# Fitting a nanobody to a DUF6362 protein

The starting design is a nanobody that rests all three of its binding loops, the CDRs, against the helices and a neighboring loop of a DUF6362 domain-containing protein from Rhodobacterales. Every structure and binding change described here is computed rather than measured.

Target sequence: MTDWTPDLVEERLAEAAFVLKRLPEPRRQGYFSTWPEMVYSFADKVGQEPRPMRVLPSPLAISRMEETLTWTACLEPIDGKIVWMKAHGERWKEICWAVGLQRSAAHQHWQFGISVIALTLNRRRFNRNMSKRRVIELAAGA

Starting nanobody: DVQLQESGGGLVQAGGSLRLSCAASGSILDFARMGWWRQAPGKEREFVARILQSGSIRLADSVKGRFTISIDSAENTLALQMNRLKPEDTAVYYCFAFGLSEYWGQGTQVTVSS

Here is the predicted structure of the unmutated complex.
């Protein structure tokens, strides 16, 4: 039985963002039309990047991306936006500007977001009244 | 298609250092993550280190403080600096990358004599 950690969640989110921006335009738009609004907003920005190569993503890479794209459904919109912007490789300066937060707050939202995903994937319950720090500690096994 | 080629392996005395390099046939920045795994004789392949496009690094506990992973964009290579080597570090070291597919190098032998 695989235990998800925030590190593993971060890896899969980054992988999914990488694959998504390298899909052919028609297939990329099909995914956007069925996804939550925050994922669709992020994907619109990704869709403006140049197509980098002749090789299409493998069936494995696409399958893993599709699974991962469902993960942020459990997050509040601001947390999902931060998580996906970070997965896309946006600099913290740009993330902070986009969400109206200072760097330390934006970073905490990111840590919280990947921790919530990890707990949800592990089928671990947590109280929504818990502080972000407490949730982060719980996902790390503290 | 993408090919990965490791170099820098060899024989070294315990306490010594080696630097492994992994050259990619495409841009080193065309991967979501890159890293190193190793396999000792008779054992399963084990994780050593990986770096994400963001620069985020994870190292196996057994190599923390001794190994450093980095990308050299000027040389278009992934590097693994291995310091204070121990006989238990003896293995074939494989470069790997995840991007549009999963890619593995052929491996380079590292042997640490006692």
């Amino acid at each position: 039985m695989t235990d998800w950690t925030p590190d593993l969640v971060e890896e899969r989110l980054a992988e999914a963002a990488f694959v998504l921006k390298r899909l052919p335009e028609p297939r990329r738009q099909g995914y956007f039309s069925t996804w939550p609004e925050m994922v669709y907003s992020f994907a619109d920005k990704v869709g403006q990047e140049p197509r980098p190569m002749r090789v299409l993503p493998s069936p494995l890479a696409i399958s893993r991306m599709e699974e991962t794209l469902t993960w942020t459904a459990c997050l509040e919109p601001i947390d999902g936006k931060i998580v996906w912007m970070k997965a896309h490789g946006e600099r913290w300066k740009e993330i902070c500007w986009a969400v109206g937060l200072q760097r330390s707050a934006a970073h905490q939202h990111w840590q919280f977001g990947i921790s919530v995903i990890a707990l949800t994937l592990n089928r671990r319950r947590f109280n929504r009244n818990m502080s972000k720090r407490r949730v982060i500690e719980l996902a790390a096994g503290a | 298609d993408v090919q990965l080629q490791e170099s820098g392996g060899g024989l070294v005395q315990a306490g010594g250092s080696l630097r492994l390099s992994c050259a990619a046939s495409g841009s080193i920045l065309d991967f979501a993550r890159m890293g190193w795994w190793r396999q000792a004789p008779g054992k399963e392949r084990e994780f050593v280190a990986r770096i994400l496009q963001s620069g985020s690094i994870r190292l196996a506990d057994s190599v923390k403080g001794r190994f450093t992973i980095s990308i050299d964009s000027a040389e278009n290579t992934l590097a693994l600096q291995m310091n204070r080597l121990k006989p238990e570090d003896t293995a074939v070291y494989y470069c790997f990358a995840f991007g549009l597919s999963e890619y593995w190098g052929q491996g380079t032998q590292v042997t640490v004599s006692s």

Numbering runs sequentially along each chain, not by an antibody scheme. In CDR2, binder R50 and R58 form salt bridges with target E11, while binder L52 and S56 meet target E10. In CDR1, binder D30 pairs with target R22, and binder R33 with target E15. In CDR3, binder F98 leans on target E15, and binder L100 nestles between target F18 and the loop around V55.

Each design is compared with the parent, the best design so far.

## Design 1: A32S and R33L

Problem: What happens when CDR1 takes both A32S and R33L?

Solution: The predicted effect is strongly negative. In the parent, binder A32 touches target E15 and F18, and binder R33 bridges to E15, near target R64. The variant has no reliable placement. A hydroxyl beside an aromatic ring, or a nonpolar leucine facing acids, could be responsible. The parent stays.

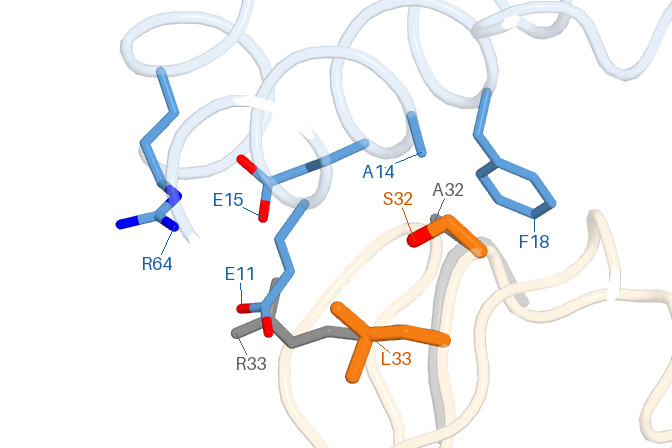
A32S and R33L beside target E11, E15, F18 and R64, with old side chains gray, new ones orange and target residues blue. In every panel, a dashed line is a polar contact in that particular model; the text counts only contacts that most of the models share.

## Design 2: L100K

Problem: How does L100K, a lysine in CDR3, fare?

Solution: It has a large negative predicted effect and is dropped. Binder L100 lies against target F18, R22, V55, L56 and P57, and its backbone hydrogen-bonds to target S58. With lysine, no dependable binding mode emerges. A positive charge probably suits this largely nonpolar patch poorly, especially beside an arginine.

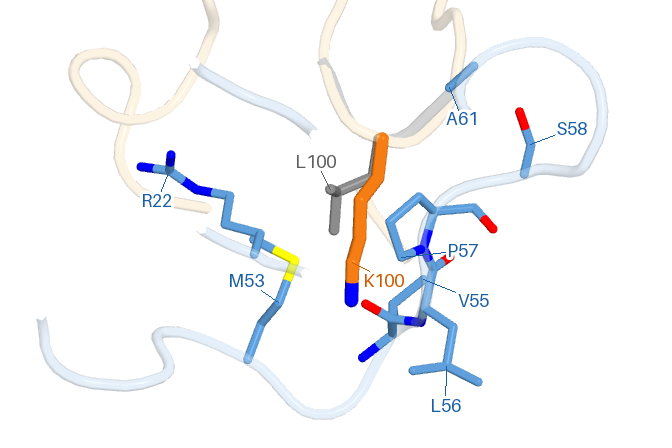
L100K overlaid on the parent's pose, near target R22, V55, L56, P57 and S58.

## Design 3: A32V and L100N

Problem: What follows from pairing A32V in CDR1 with L100N in CDR3?

Solution: The predicted effect is neutral, so the parent remains. Binder V32 keeps alanine's contacts and adds target A14, while binder R33 gains contact with target E11. Binder N100 retains only the packing against target V55 and a backbone hydrogen bond with S58. Gains may offset losses, or both substitutions may matter little.

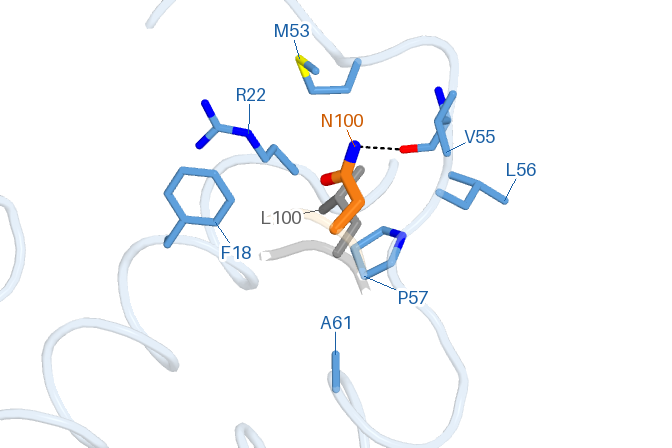
L100N among target F18, R22, V55, L56 and P57.

## Design 4: D30Y and F98D

Problem: What do D30Y in CDR1 and F98D in CDR3 do together?

Solution: Their predicted effect is sharply negative, and neither is kept. Binder D30 forms the parent's salt bridge with target R22, and binder F98 rests on target E15. The variant's position is uncertain. Repulsion between the new aspartate and E15 is plausible, though the tyrosine may contribute.

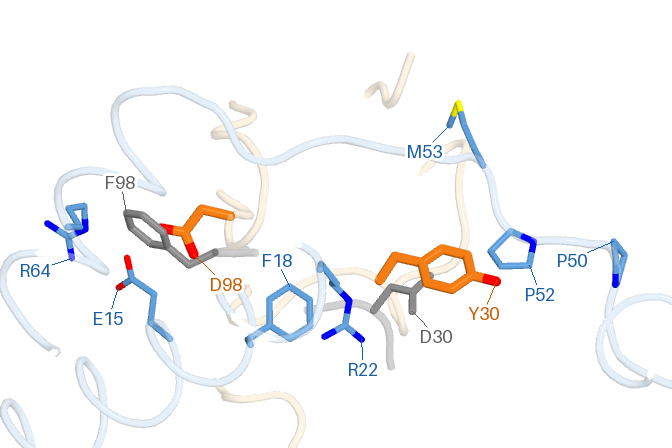
D30Y and F98D with target E15, F18, R22 and R64.

## Design 5: S56P and R58Y

Problem: How does CDR2 respond to S56P and R58Y?

Solution: The pair is strongly negative in predicted effect and is set aside. In the parent, binder S56 hydrogen-bonds to target E10, while binder R58 touches target D7 and bridges to E11. No convincing complex is modelled afterward. Proline lacks serine's hydroxyl and tyrosine lacks arginine's charge, so either could spoil the match to this acidic stretch.

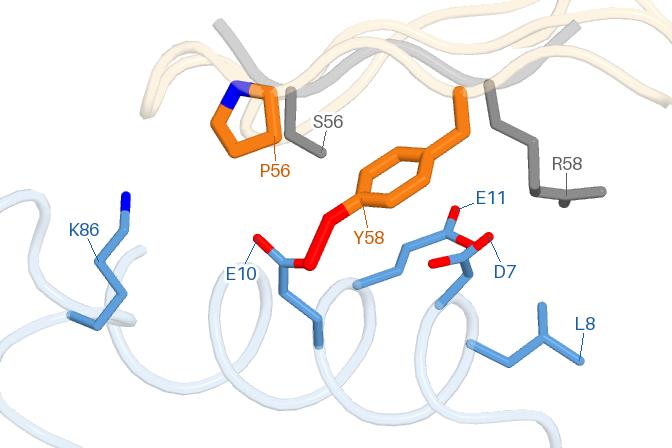
S56P and R58Y facing target D7, L8, E10 and E11.

## Design 6: F98Q and G99Y

Problem: What comes of the adjacent CDR3 substitutions F98Q and G99Y?

Solution: A large negative effect is predicted, leaving the parent in place. Binder F98 contacts target E15, and binder G99 grazes target F18, V19 and A61. The variant cannot be placed reliably. Tyrosine may crowd the space or restrict a bend that glycine allows, but its role cannot be separated from glutamine's.

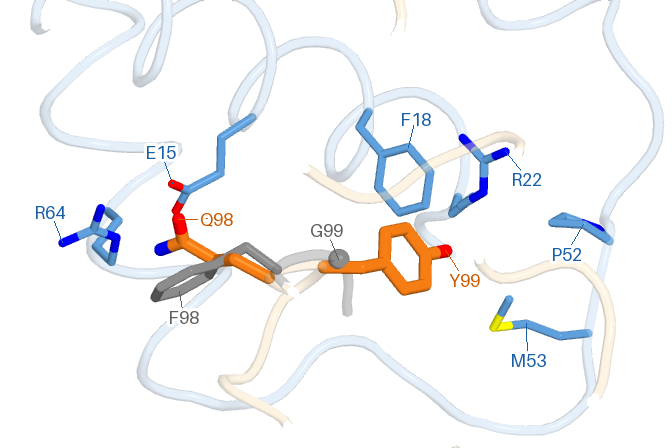
F98Q and G99Y overlaid on the parent's pose, near target E15, F18, R22 and R64.

## Design 7: A32T

Problem: What does A32T do alone in CDR1?

Solution: The predicted effect is negative, and alanine stays. Binder A32 sits against target E15 and F18, whereas threonine leaves the binding mode unresolved. Similarly shaped valine is tolerated in design 3, albeit alongside another substitution, which suggests that the hydroxyl is more troublesome than the bulk.

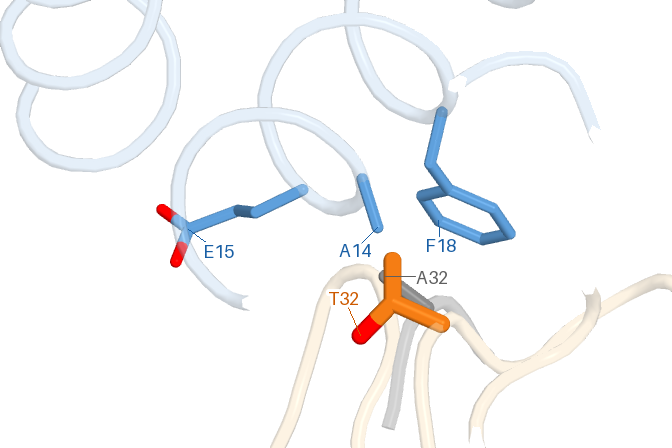
A32T next to target A14, E15 and F18.

## Design 8: F98L

Problem: What happens when F98L replaces a CDR3 ring with a branched side chain?

Solution: The predicted effect is positive, and this design becomes the parent. Binder L98 rests against target E15 just as phenylalanine does, so the contacts do not explain the gain. The aromatic ring appears dispensable here.

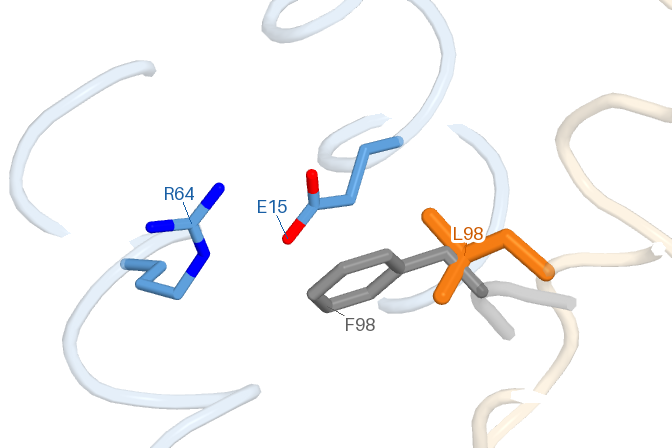
F98L beside target E15 and R64.

## Design 9: L52K and Q53D

Problem: How do the new charges of L52K and Q53D affect CDR2?

Solution: Their predicted effect is heavily negative, so both are discarded. Binder L52 lies across target E10 and E11, and binder Q53 only brushes target F18. The variant finds no clear placement. Lysine might seem suited to glutamates, but leucine may fit their nonpolar stems better; aspartate also adds negative charge near an acidic surface.

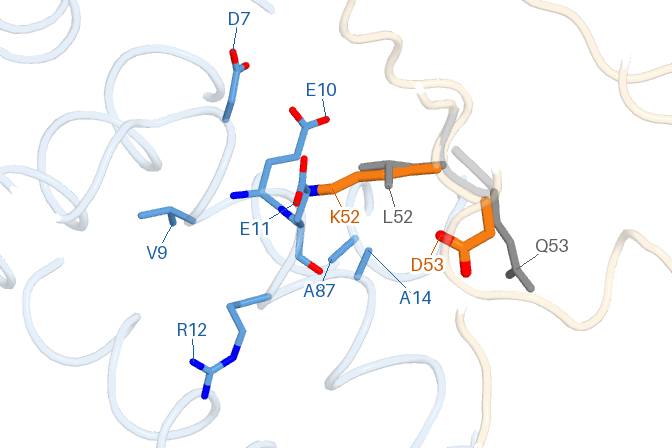
L52K and Q53D overlaid on the parent's pose, near target D7, E10, E11 and A14.

## Design 10: L29S and R33Y

Problem: What results from L29S and R33Y in CDR1?

Solution: The pair has a positive predicted effect and is carried forward. Binder R33 only skims target E11 and E15 in this parent, whereas Y33 presses against E11 and hydrogen-bonds to it. Binder position 29 makes no steady contact either way. Elsewhere, binder R50 gains a hydrogen bond to target D7's backbone, binder R58 reaches target L8, and binder D30 loses its bridge to target R22. Tyrosine's hydroxyl suits a carboxylate, but neither substitution is tested alone.

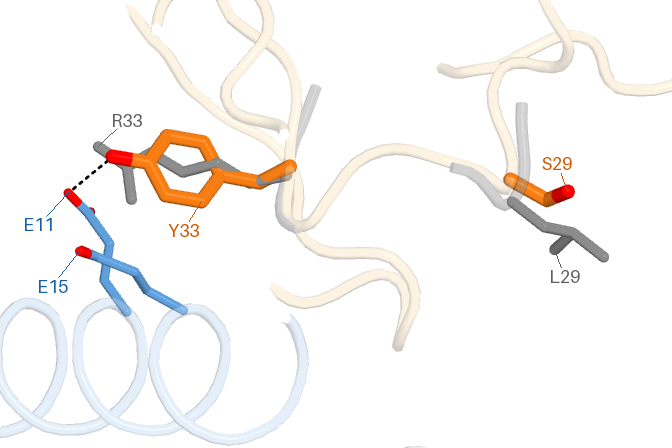
L29S and R33Y with target E11 and E15.

## Design 11: D30W and G99L

Problem: What do the larger side chains of D30W in CDR1 and G99L in CDR3 bring?

Solution: They bring a strongly negative predicted effect and are not retained. Binder D30 now pairs with target R51 in the parent, and binder G99 lightly touches target F18. The variant lacks a trustworthy placement, possibly through loss of that salt bridge, crowding at position 99, or both.

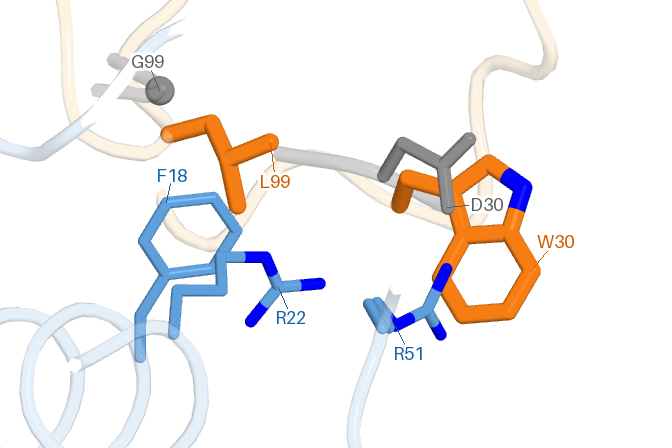
D30W and G99L overlaid on the parent's pose, near target F18, R22 and R51.

## Design 12: D30Y

Problem: How does D30Y in CDR1 fare by itself?

Solution: Its predicted effect is negative, so aspartate remains. The binder trades a salt bridge with target R51 for glancing contacts with target F18, R22 and P50. An acid probably complements these target arginines better than a loosely placed ring does.

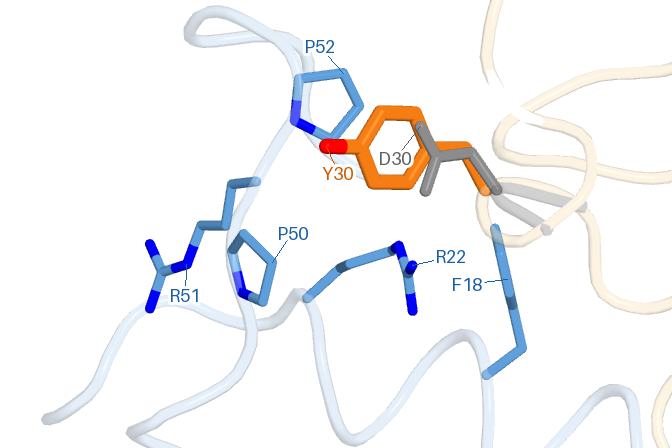
D30Y near target F18, R22, P50 and R51.

## Design 13: S54N

Problem: What does S54N, an exchange of polar residues in CDR2, do?

Solution: A negative effect is predicted, and serine is kept. Both side chains make only faint contact with target E10 and K86, but with asparagine, binder L52 loses its packing against target E11. The larger residue may nudge the loop and disturb a neighbor.

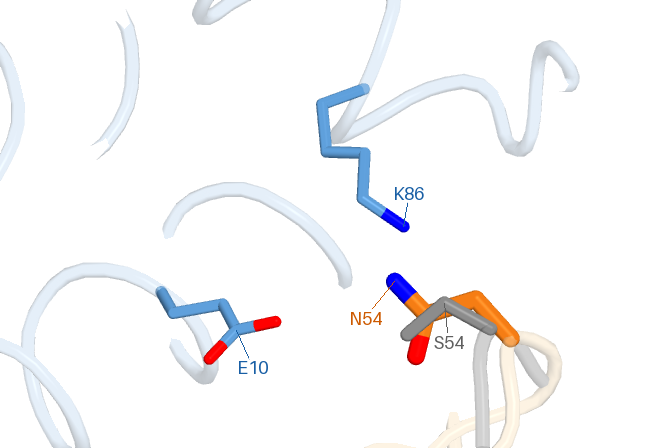
S54N beside target E10 and K86.

## Design 14: D30N and G99R

Problem: What happens with D30N in CDR1 and G99R in CDR3?

Solution: The predicted effect is negative by a wide margin, and the parent stands. Asparagine removes the charge that pairs binder D30 with target R51, while arginine puts a long side chain where binder G99 just reaches target F18. Either could explain why no dependable complex emerges.

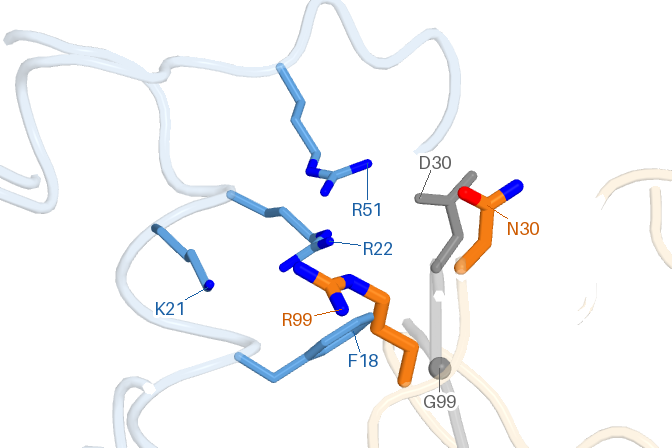
D30N and G99R overlaid on the parent's pose, near target F18, K21, R22 and R51.

## Design 15: F31V and L98R

Problem: What follows from F31V in CDR1 and L98R in CDR3?

Solution: The predicted effect is positive, making this the new parent. Binder position 31 grazes target F18 before and after. Binder R98 keeps the packing against target E15 and adds a salt bridge to it, despite the like charge of target R64 nearby. Binder L100 also regains its starting backbone hydrogen bonds with target S58. Arginine's long stem and charged tip plausibly suit E15, though valine may share the credit.

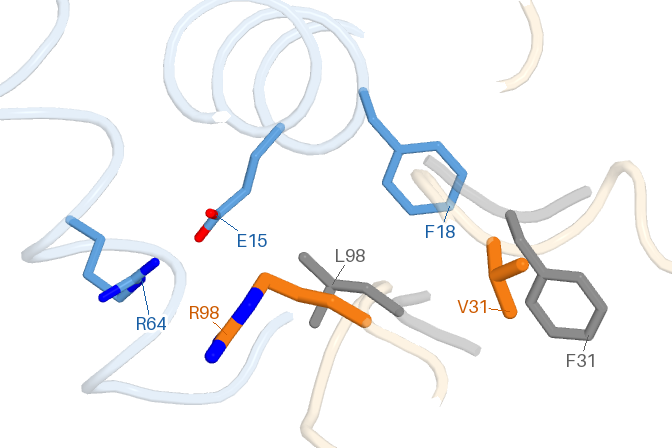
F31V and L98R with target E15, F18 and R64.

## Design 16: L52M and R98E

Problem: How do L52M in CDR2 and R98E in CDR3 fare?

Solution: Together they have a large negative predicted effect and are dropped. In the parent, binder L52 contacts target E10 and E11, and binder R98 bridges to target E15. The variant's binding mode is unclear. Glutamate probably repels E15, as aspartate may in design 4, but methionine's part is unknown.

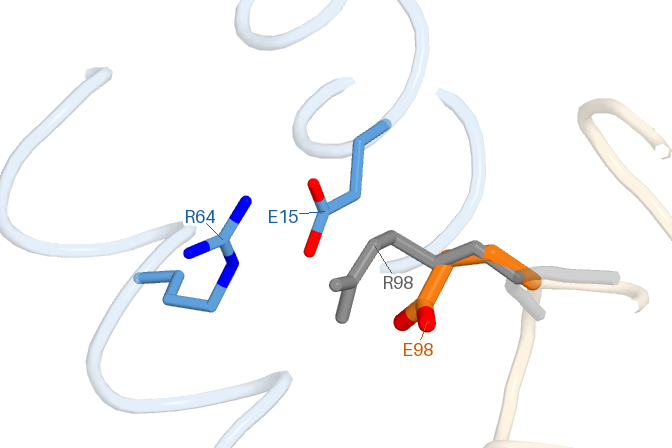
R98E beside target E15 and R64.

## Design 17: Y33W and G99N

Problem: What do Y33W in CDR1 and G99N in CDR3 change?

Solution: The predicted effect is strongly negative, and the parent is retained. Binder Y33 touches and hydrogen-bonds to target E11, while binder G99 skims target F18, V19 and A61. The variant has no reliable placement. Tryptophan lacks tyrosine's hydroxyl, and asparagine may not fit where glycine does.

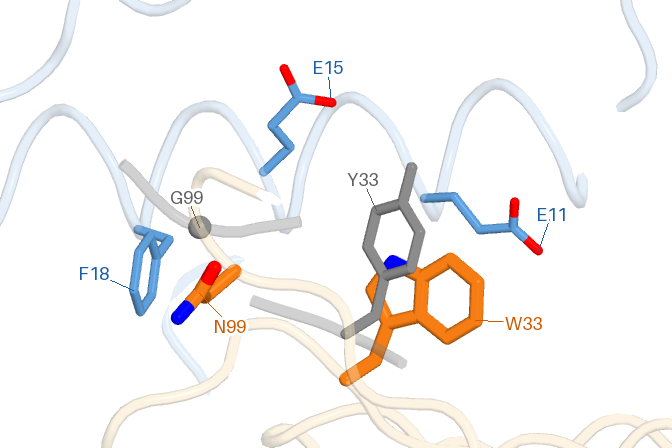
Y33W and G99N near target E11, E15 and F18.

## What this target wants from a binder

The overall best is design 15, which carries L29S, F31V, R33Y and F98R, the last by way of leucine. Its predicted binding is far better than the starting design's, and its interface is modelled with confidence.

Final nanobody: DVQLQESGGGLVQAGGSLRLSCAASGSISDVAYMGWWRQAPGKEREFVARILQSGSIRLADSVKGRFTISIDSAENTLALQMNRLKPEDTAVYYCFARGLSEYWGQGTQVTVSS

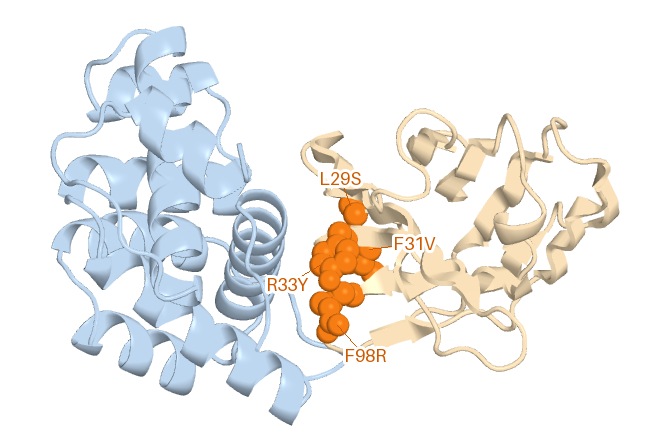
The whole final complex, with the target pale blue, the binder pale orange and side chains that differ from the start as orange spheres.

The predictions favor positive charges and hydrogen-bond donors along the target's acidic helix. Binder R50, R58 and Y33 converge on target E11, binder S56 meets target E10, and binder R98 pairs with target E15. At binder position 30, they favor an acid facing target R51.

Nonpolar contacts complete the modelled fit: binder L52 across target E10 and E11, a small residue at binder position 32 against target F18, and binder L100 between F18 and the target loop, its backbone bonded to target S58.

The predictions disfavor lysine at binder position 100, threonine at 32, tyrosine at 30 and asparagine at 54. They also argue against an acid at 98 and against replacing G99, although the evidence for both comes only from paired substitutions.